# Editing a helical minibinder against a Caulacanthus protein

A binder at this site had to cover greasy side chains while also satisfying the charges and exposed backbone groups scattered among them. The target was a putative single-stranded DNA binding protein from Caulacanthus, possibly just one domain of it. Every structure and outcome here came from a computer prediction, and none was measured.

Target sequence: MNVFIVTCKIISQPRLLRYKKKPLTTVIVLLYNNKTDKPLYHVTASARGKLGAELFHLYKQGDLVIVEGTIEIKKEKIYLNSSYPKNVKTINLKIITIHPTHHILEFKT

Starting binder: DRRLERIERRARRAARALKRRGVRDVREMAVEVLYGLLERMEEDVSQEEARRIQRIARRIAEEVLRAQ

Here is the predicted structure of the unmutated complex.
Amino acid sequence: MNVFIVTCKIISQPRLLRYKKKPLTTVIVLLYNNKTDKPLYHVTASARGKLGAELFHLYKQGDLVIVEGTIEIKKEKIYLNSSYPKNVKTINLKIITIHPTHHILEFKT
Amino acid sequence: DRRLERIERRARRAARALKRRGVRDVREMAVEVLYGLLERMEEDVSQEEARRIQRIARRIAEEVLRAQ
Repeated sequence: MNVFIVTCKIISQPRLLRYKKKPLTTVIVLLYNNKTDKPLYHVTASARGKLGAELFHLYKQGDLVIVEGTIEIKKEKIYLNSSYPKNVKTINLKIITIHPTHHILEFKT
Repeated sequence: DRRLERIERRARRAARALKRRGVRDVREMAVEVLYGLLERMEEDVSQEEARRIQRIARRIAEEVLRAQ
């Protein structure tokens, strides 16, 4: 299992879905490339369970976050223009932990 | 709406149970309440309904923690 820690910007509103009847929250994130010049990538990131509820509730478009997670490559069939599907590889970031860089760490209760 | 009333009752019960267990942070309580509500709902919900449930969880958490 290859675990990565990356800085991301959330560029979509979190969306609530289901995976195997459990809550799953997805966002699109912009990955910052700290090790190479380019390019920056847009990837779908997902969080399940309570972390999914946390992502859905506490984070919003525009937030800069640090994510610990795994990269998954999924093959998808796309029926573009006809009867023969095209296989497309997509990158999904499965979130293990998420840490804010600013907003959430500033509040006191 | 009767469905929303059931959701609110369940949220209050969960929030009070969390308060008894020592949860005092509104954001932490709201996340736990939201998760519990979503976990019990096995059917798909629209993004609009999910956001409504999210707002209920936050409101109830604030309400329960404000009460003495």

The 68-residue binder used its second and third helices to face the target's Leu16, Arg18, Lys22 and Pro23, along with a helical stretch from Lys50 to Leu58. Each design was made from the running best and compared with it.

## V26L/Q54P

V26L/Q54P was predicted to be very harmful. Binder Val26 had no steady target contact, but Gln54, in helix 3, lay against target Phe56 and His57 and hydrogen-bonded to the histidine. The edited binder could not be placed reliably. Proline would remove that bonding and strain the helix, though it was not tested alone.

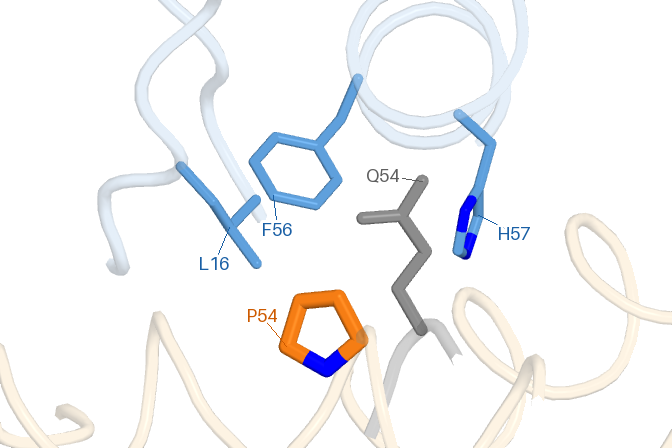
Q54P near target Leu16, Phe56 and His57, with the old side chain gray, the new one orange and target residues blue. Each close-up shows one of several predicted models, with close polar atoms joined by dashes; only those that persist from model to model count as bonds in the text.

## E32D/M41E/Q47N

The prediction for E32D/M41E/Q47N was harmful, with no dependable binding position. Binder Glu32 had formed a salt bridge with target Lys50, and the backbone of Met41 had bonded to target Arg18. Binder Gln47 had hydrogen-bonded to the backbone of target Leu16, which the shorter asparagine might not reach.

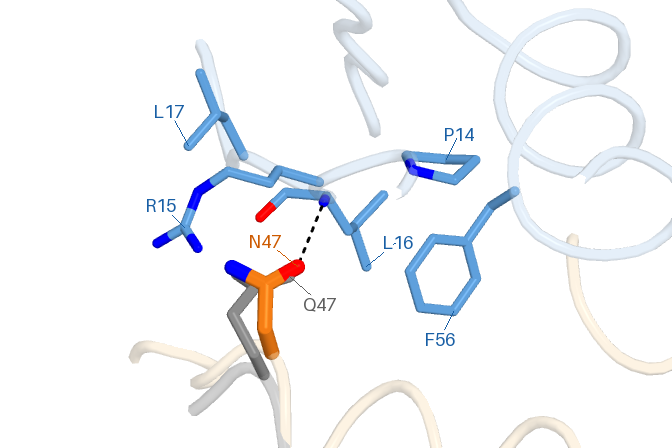
Q47N beside target Pro14, Arg15, Leu16 and Leu17.

## E39L

E39L was predicted to be harmless, making little difference, and was not kept. In helix 2, binder Glu39 gave up its salt bridge to target Lys22, and the leucine only grazed Lys22 and Pro23. That charge pair therefore seemed dispensable.

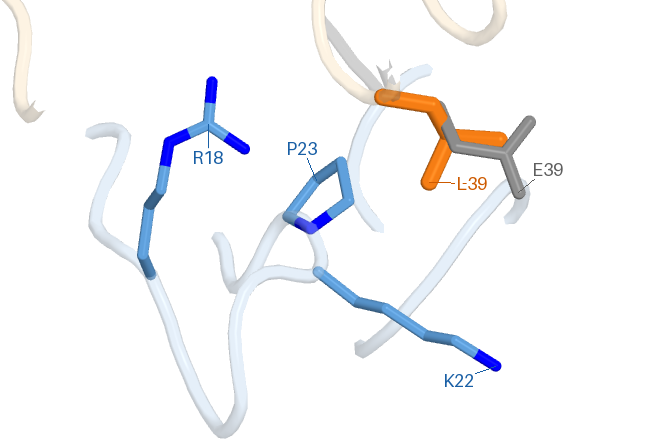
E39L with target Arg18, Lys22 and Pro23.

## E28K/L34F

E28K/L34F was predicted to be helpful and became the running best. Binder position 28 had no steady contact before or after. In helix 2, Leu34 had rested on target Ala53 and His57, and Phe34 reached Phe56 as well. Meanwhile, binder Gln54 lost its hydrogen bond to the His57 side chain and Arg58 loosened from that residue. Fuller aromatic packing was a plausible source of the gain, but the edits were not separated.

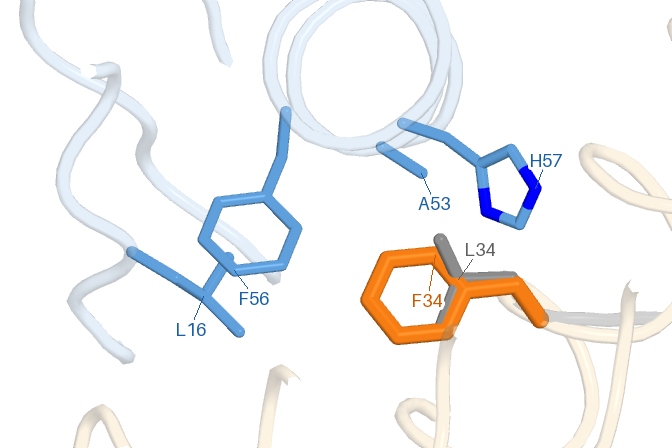
L34F among target Leu16, Ala53, Phe56 and His57.

## V31N/M41Q

V31N/M41Q came out as very harmful in the prediction, leaving no credible complex. Binder Val31 had nestled against target Glu54, His57 and Leu58, where a polar amide would probably be costly to bury. Loop residue Met41 had bonded to target Arg18 through its backbone, which glutamine could also supply, so V31N was the likelier cause.

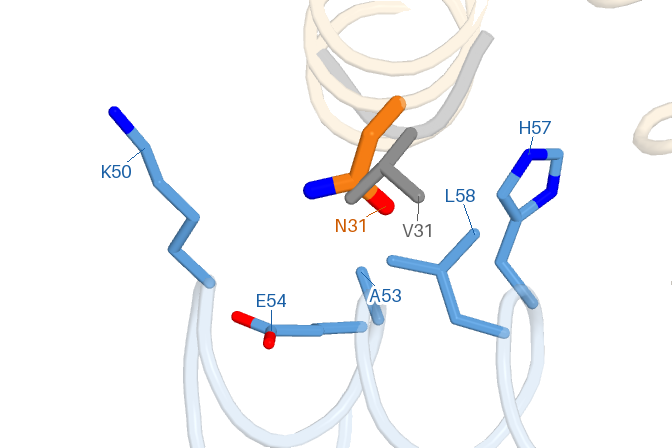
V31N facing target Ala53, Glu54, His57 and Leu58.

## Q47L/R51K/R58E

A very harmful result was predicted for Q47L/R51K/R58E, and the binding position became uncertain. In helix 3, binder Gln47 had bonded to the backbone of target Leu16, and Arg51 to the backbones of target Pro14 and Phe56. Leucine cannot form side-chain hydrogen bonds, and lysine lacks arginine's broad spread of donors. Binder Arg58 had only brushed target His57.

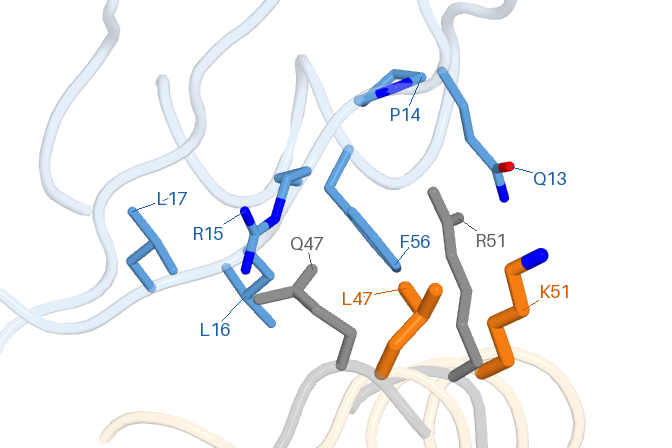
Q47L and R51K near target Pro14, Arg15, Leu16 and Phe56.

## K19R/E32D/M41E

K19R/E32D/M41E was predicted to be helpful, and all three edits were carried forward. Binder position 19, in helix 1, made no steady contact either way. Asp32 kept the salt bridge to target Lys50 with less packing, while Glu41 only skimmed target Arg18 instead of bonding to it. Binder Lys28 also came close to the like charge of Lys50.

These contacts did not explain the gain. The reappearance of E32D/M41E did cast suspicion on Q47N in the earlier design, although the backgrounds differed.

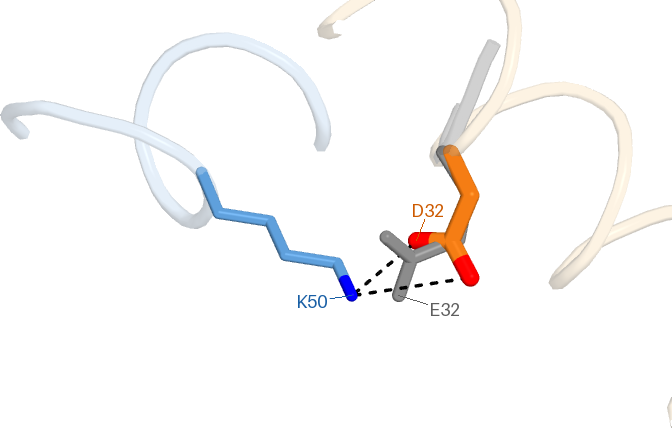
E32D opposite target Lys50.

## F34L/Q47E/Q68A

With F34L/Q47E/Q68A, the predicted effect was very harmful, and no reliable arrangement emerged. The edits removed the binder ring that touched target Phe56 and replaced Gln47 with an acid, which cannot normally donate a hydrogen bond to a backbone carbonyl. Either could have mattered. The binder's terminal Gln68 had made no steady contact.

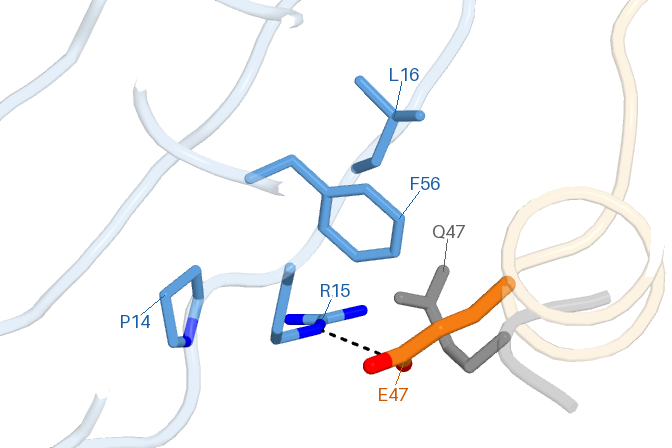
Q47E near target Pro14, Arg15, Leu16 and Phe56.

## F34M/E39Q/A50N

F34M/E39Q/A50N was predicted to be strongly harmful, with the binder's placement unresolved. Methionine replaced the ring at binder position 34, and glutamine neutralized the partner of target Lys22. Binder Ala50 had sat against target Leu16 and Phe56, a greasy spot that probably suited a larger, polar asparagine poorly.

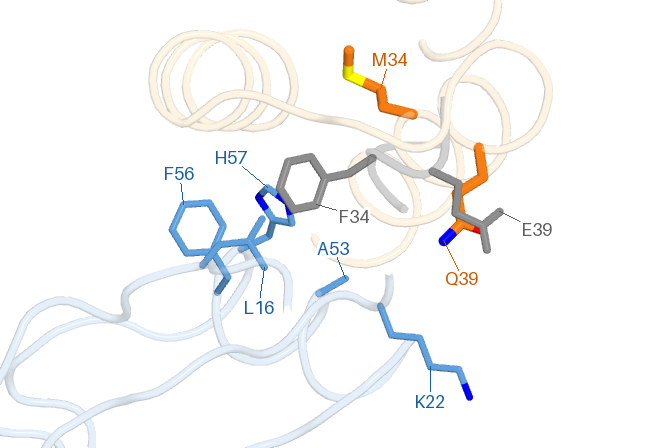
F34M and E39Q with target Lys22, Ala53, Phe56 and His57.

## D32L/E43D/Q47M

The prediction marked D32L/E43D/Q47M as very harmful and offered no trustworthy complex. Binder Leu32 could not pair with the charge of target Lys50, and Met47 lacked the amide that had bonded to target Leu16. Loop residue Glu43 had only grazed target Arg18, making its edit a weaker suspect.

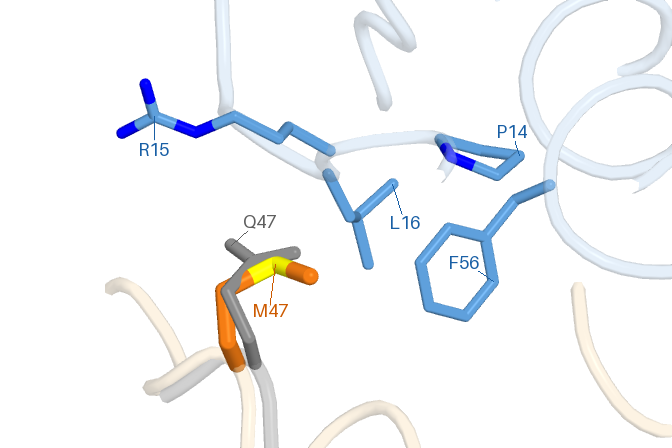
Q47M beside target Pro14, Arg15 and Leu16.

## Q47P

Q47P alone was predicted to be very harmful. Binder Gln47 had lain along target Arg15 and Leu16, and with proline the binder found no convincing position. Every replacement tried here had altered the amide's reach or removed it, suggesting that its backbone bond mattered. Proline could also have distorted helix 3.

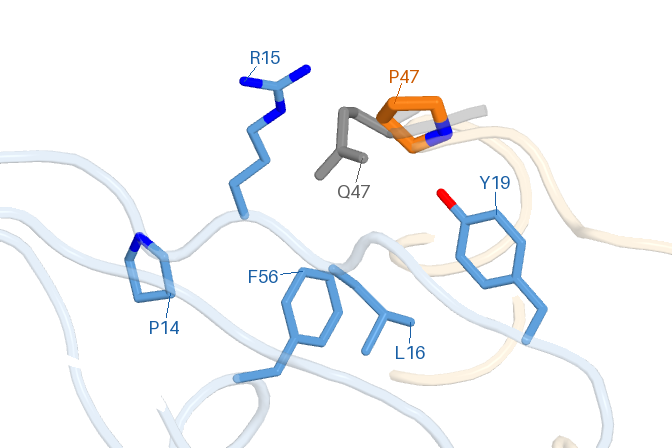
Q47P near target Arg15, Leu16 and Tyr19.

## R51F/A57L

R51F/A57L was predicted to be severely harmful. Binder Phe51 touched target Gln13 and Phe56, but arginine's bonds to the Pro14 and Phe56 backbones were gone. Binder Leu57 pressed on target His57 more fully than alanine had, while Ala30 lost contact with it. Binder Phe34 gained contact with target Leu16 and Gln54 bonded to the Phe56 backbone, evidently without compensating.

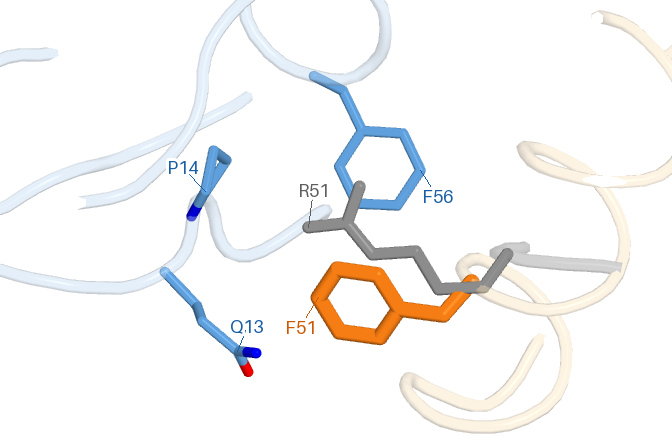
R51F with target Gln13, Pro14 and Phe56.

## R51F

On its own, R51F was also predicted to be very harmful. The binder's new ring again lay against target Gln13 and Phe56 without the backbone hydrogen bonds. This edit was thus enough for a large loss, probably because arginine satisfied backbone carbonyls that a hydrocarbon ring could not.

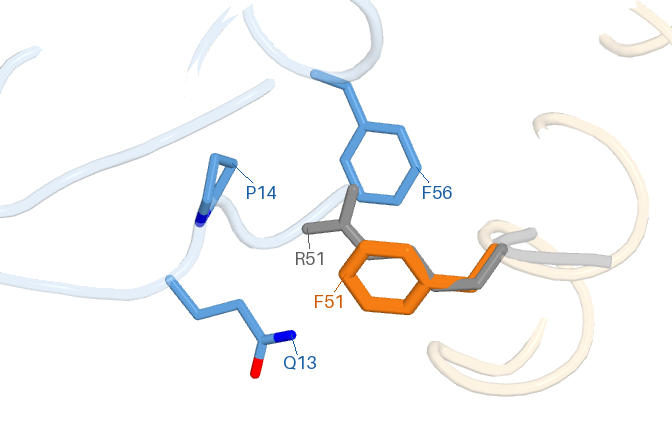
R51F alone beside target Gln13, Pro14 and Phe56.

## F34L/E41Y/R58I

For F34L/E41Y/R58I, the predicted outcome was very harmful, without a dependable fit. Binder Glu41 and Arg58 had only skimmed target Arg18 and His57, respectively, whereas Phe34 had covered Ala53, Phe56 and His57. Losing the ring may have contributed, but the starting binder had docked with Leu34, so it was unlikely to be the whole explanation.

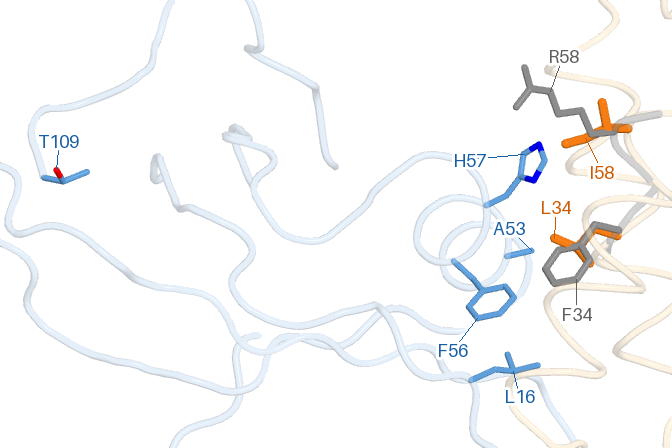
F34L and R58I near target Ala53, Phe56, His57 and Thr109.

## R27A/F34Y/L38V

R27A/F34Y/L38V was predicted to be highly harmful, and the complex became uncertain. Binder Arg27 had only brushed target Leu58. Tyr34 added a hydroxyl in largely nonpolar surroundings, and Val38 shortened a side chain that had spanned target Leu16 and Pro23. Either of those two edits could have spoiled the fit.

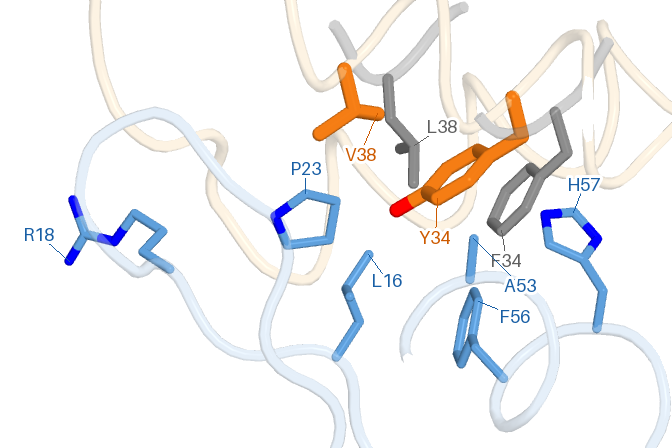
F34Y and L38V with target Leu16, Pro23, Phe56 and His57.

## Y35P

The single edit Y35P was predicted to be very harmful, leaving no credible binding position. Binder Tyr35 had covered target Pro23, Gly49, Lys50 and Ala53. Proline removed that broad surface and probably disrupted helix 2, and the two effects could not be told apart.

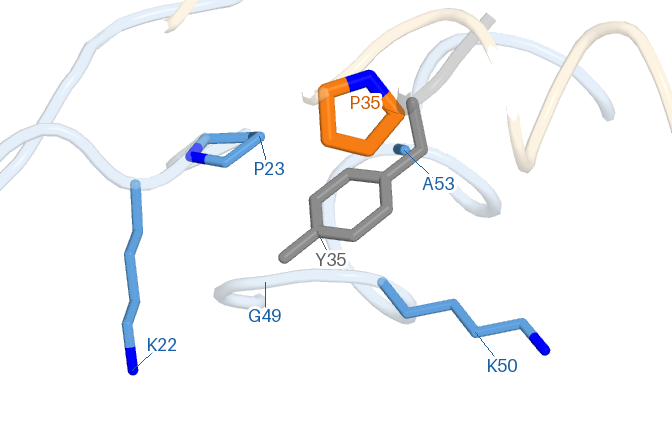
Y35P facing target Pro23, Gly49, Lys50 and Ala53.

## Q54S

Q54S was predicted to be helpful and became the running best. Binder Gln54 had leaned on target Phe56 and His57 and bonded to the histidine's backbone. Serine gave up those contacts and hydrogen-bonded to the His57 side chain instead. A small polar group seemed to suit this spot, offering a bond that the earlier proline could not.

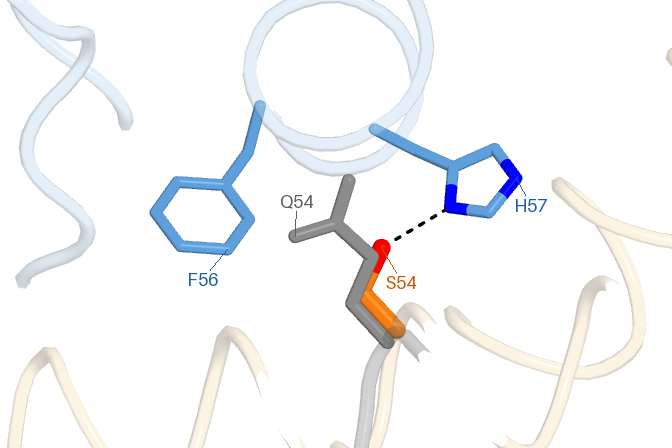
Q54S beside target Phe56 and His57.

## D44E

D44E was predicted to be harmless but brought no clear gain, so it was not kept. In the binder's loop, Asp44 had grazed target Arg18 and the longer glutamate lay against it, while binder Ala50 picked up contact with target Leu16. The extra packing apparently counted for little.

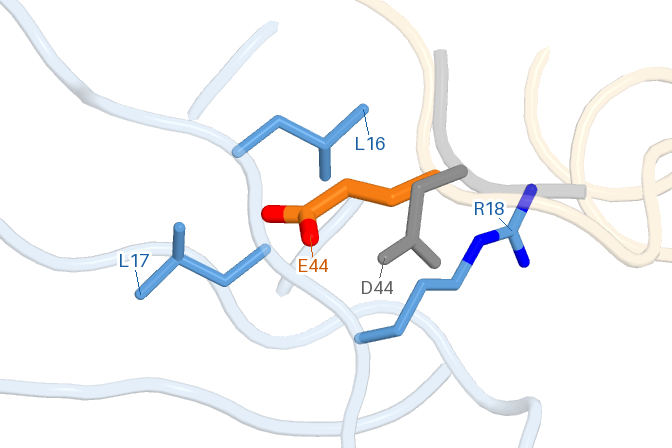
D44E near target Leu16, Leu17 and Arg18.

## The resulting binder

The overall best carried K19R/E28K/E32D/L34F/M41E/Q54S. It was predicted to be far better than the start, with a confidently modelled interface in which the binder's Glu41 backbone bonded to target Arg18.

Final sequence: DRRLERIERRARRAARALRRRGVRDVRKMAVDVFYGLLEREEEDVSQEEARRISRIARRIAEEVLRAQ

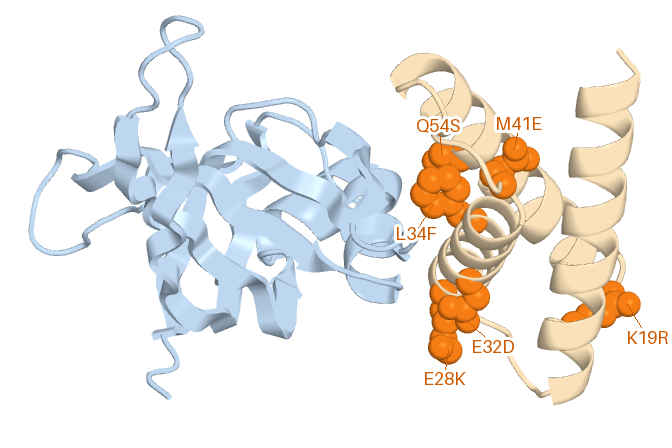
The final complex, with the target pale blue, the binder pale orange and side chains that differ from the start as orange spheres.

## What this target wanted

The predictions favored a nonpolar face on binder helix 2: Val31 against target His57 and Leu58, Phe34 against Ala53, Phe56 and His57, Tyr35 over Pro23 and Gly49, and Leu38 beside Leu16. Of these, only position 35 was edited alone, so the individual preferences remained tentative.

On helix 3, they favored side chains able to hydrogen-bond to the target: Gln47 to the Leu16 backbone, Arg51 to the Pro14 and Phe56 backbones, and a small Ser54 to His57. Nearby, the best design kept a compact Ala50. An acid at binder position 32 paired with target Lys50, while positions 39 and 44 tolerated the edits tried.

The predictions argued against prolines in the contacting helices, against trading backbone hydrogen bonds for hydrophobic bulk and, less certainly, against polar side chains at binder positions 31 and 50.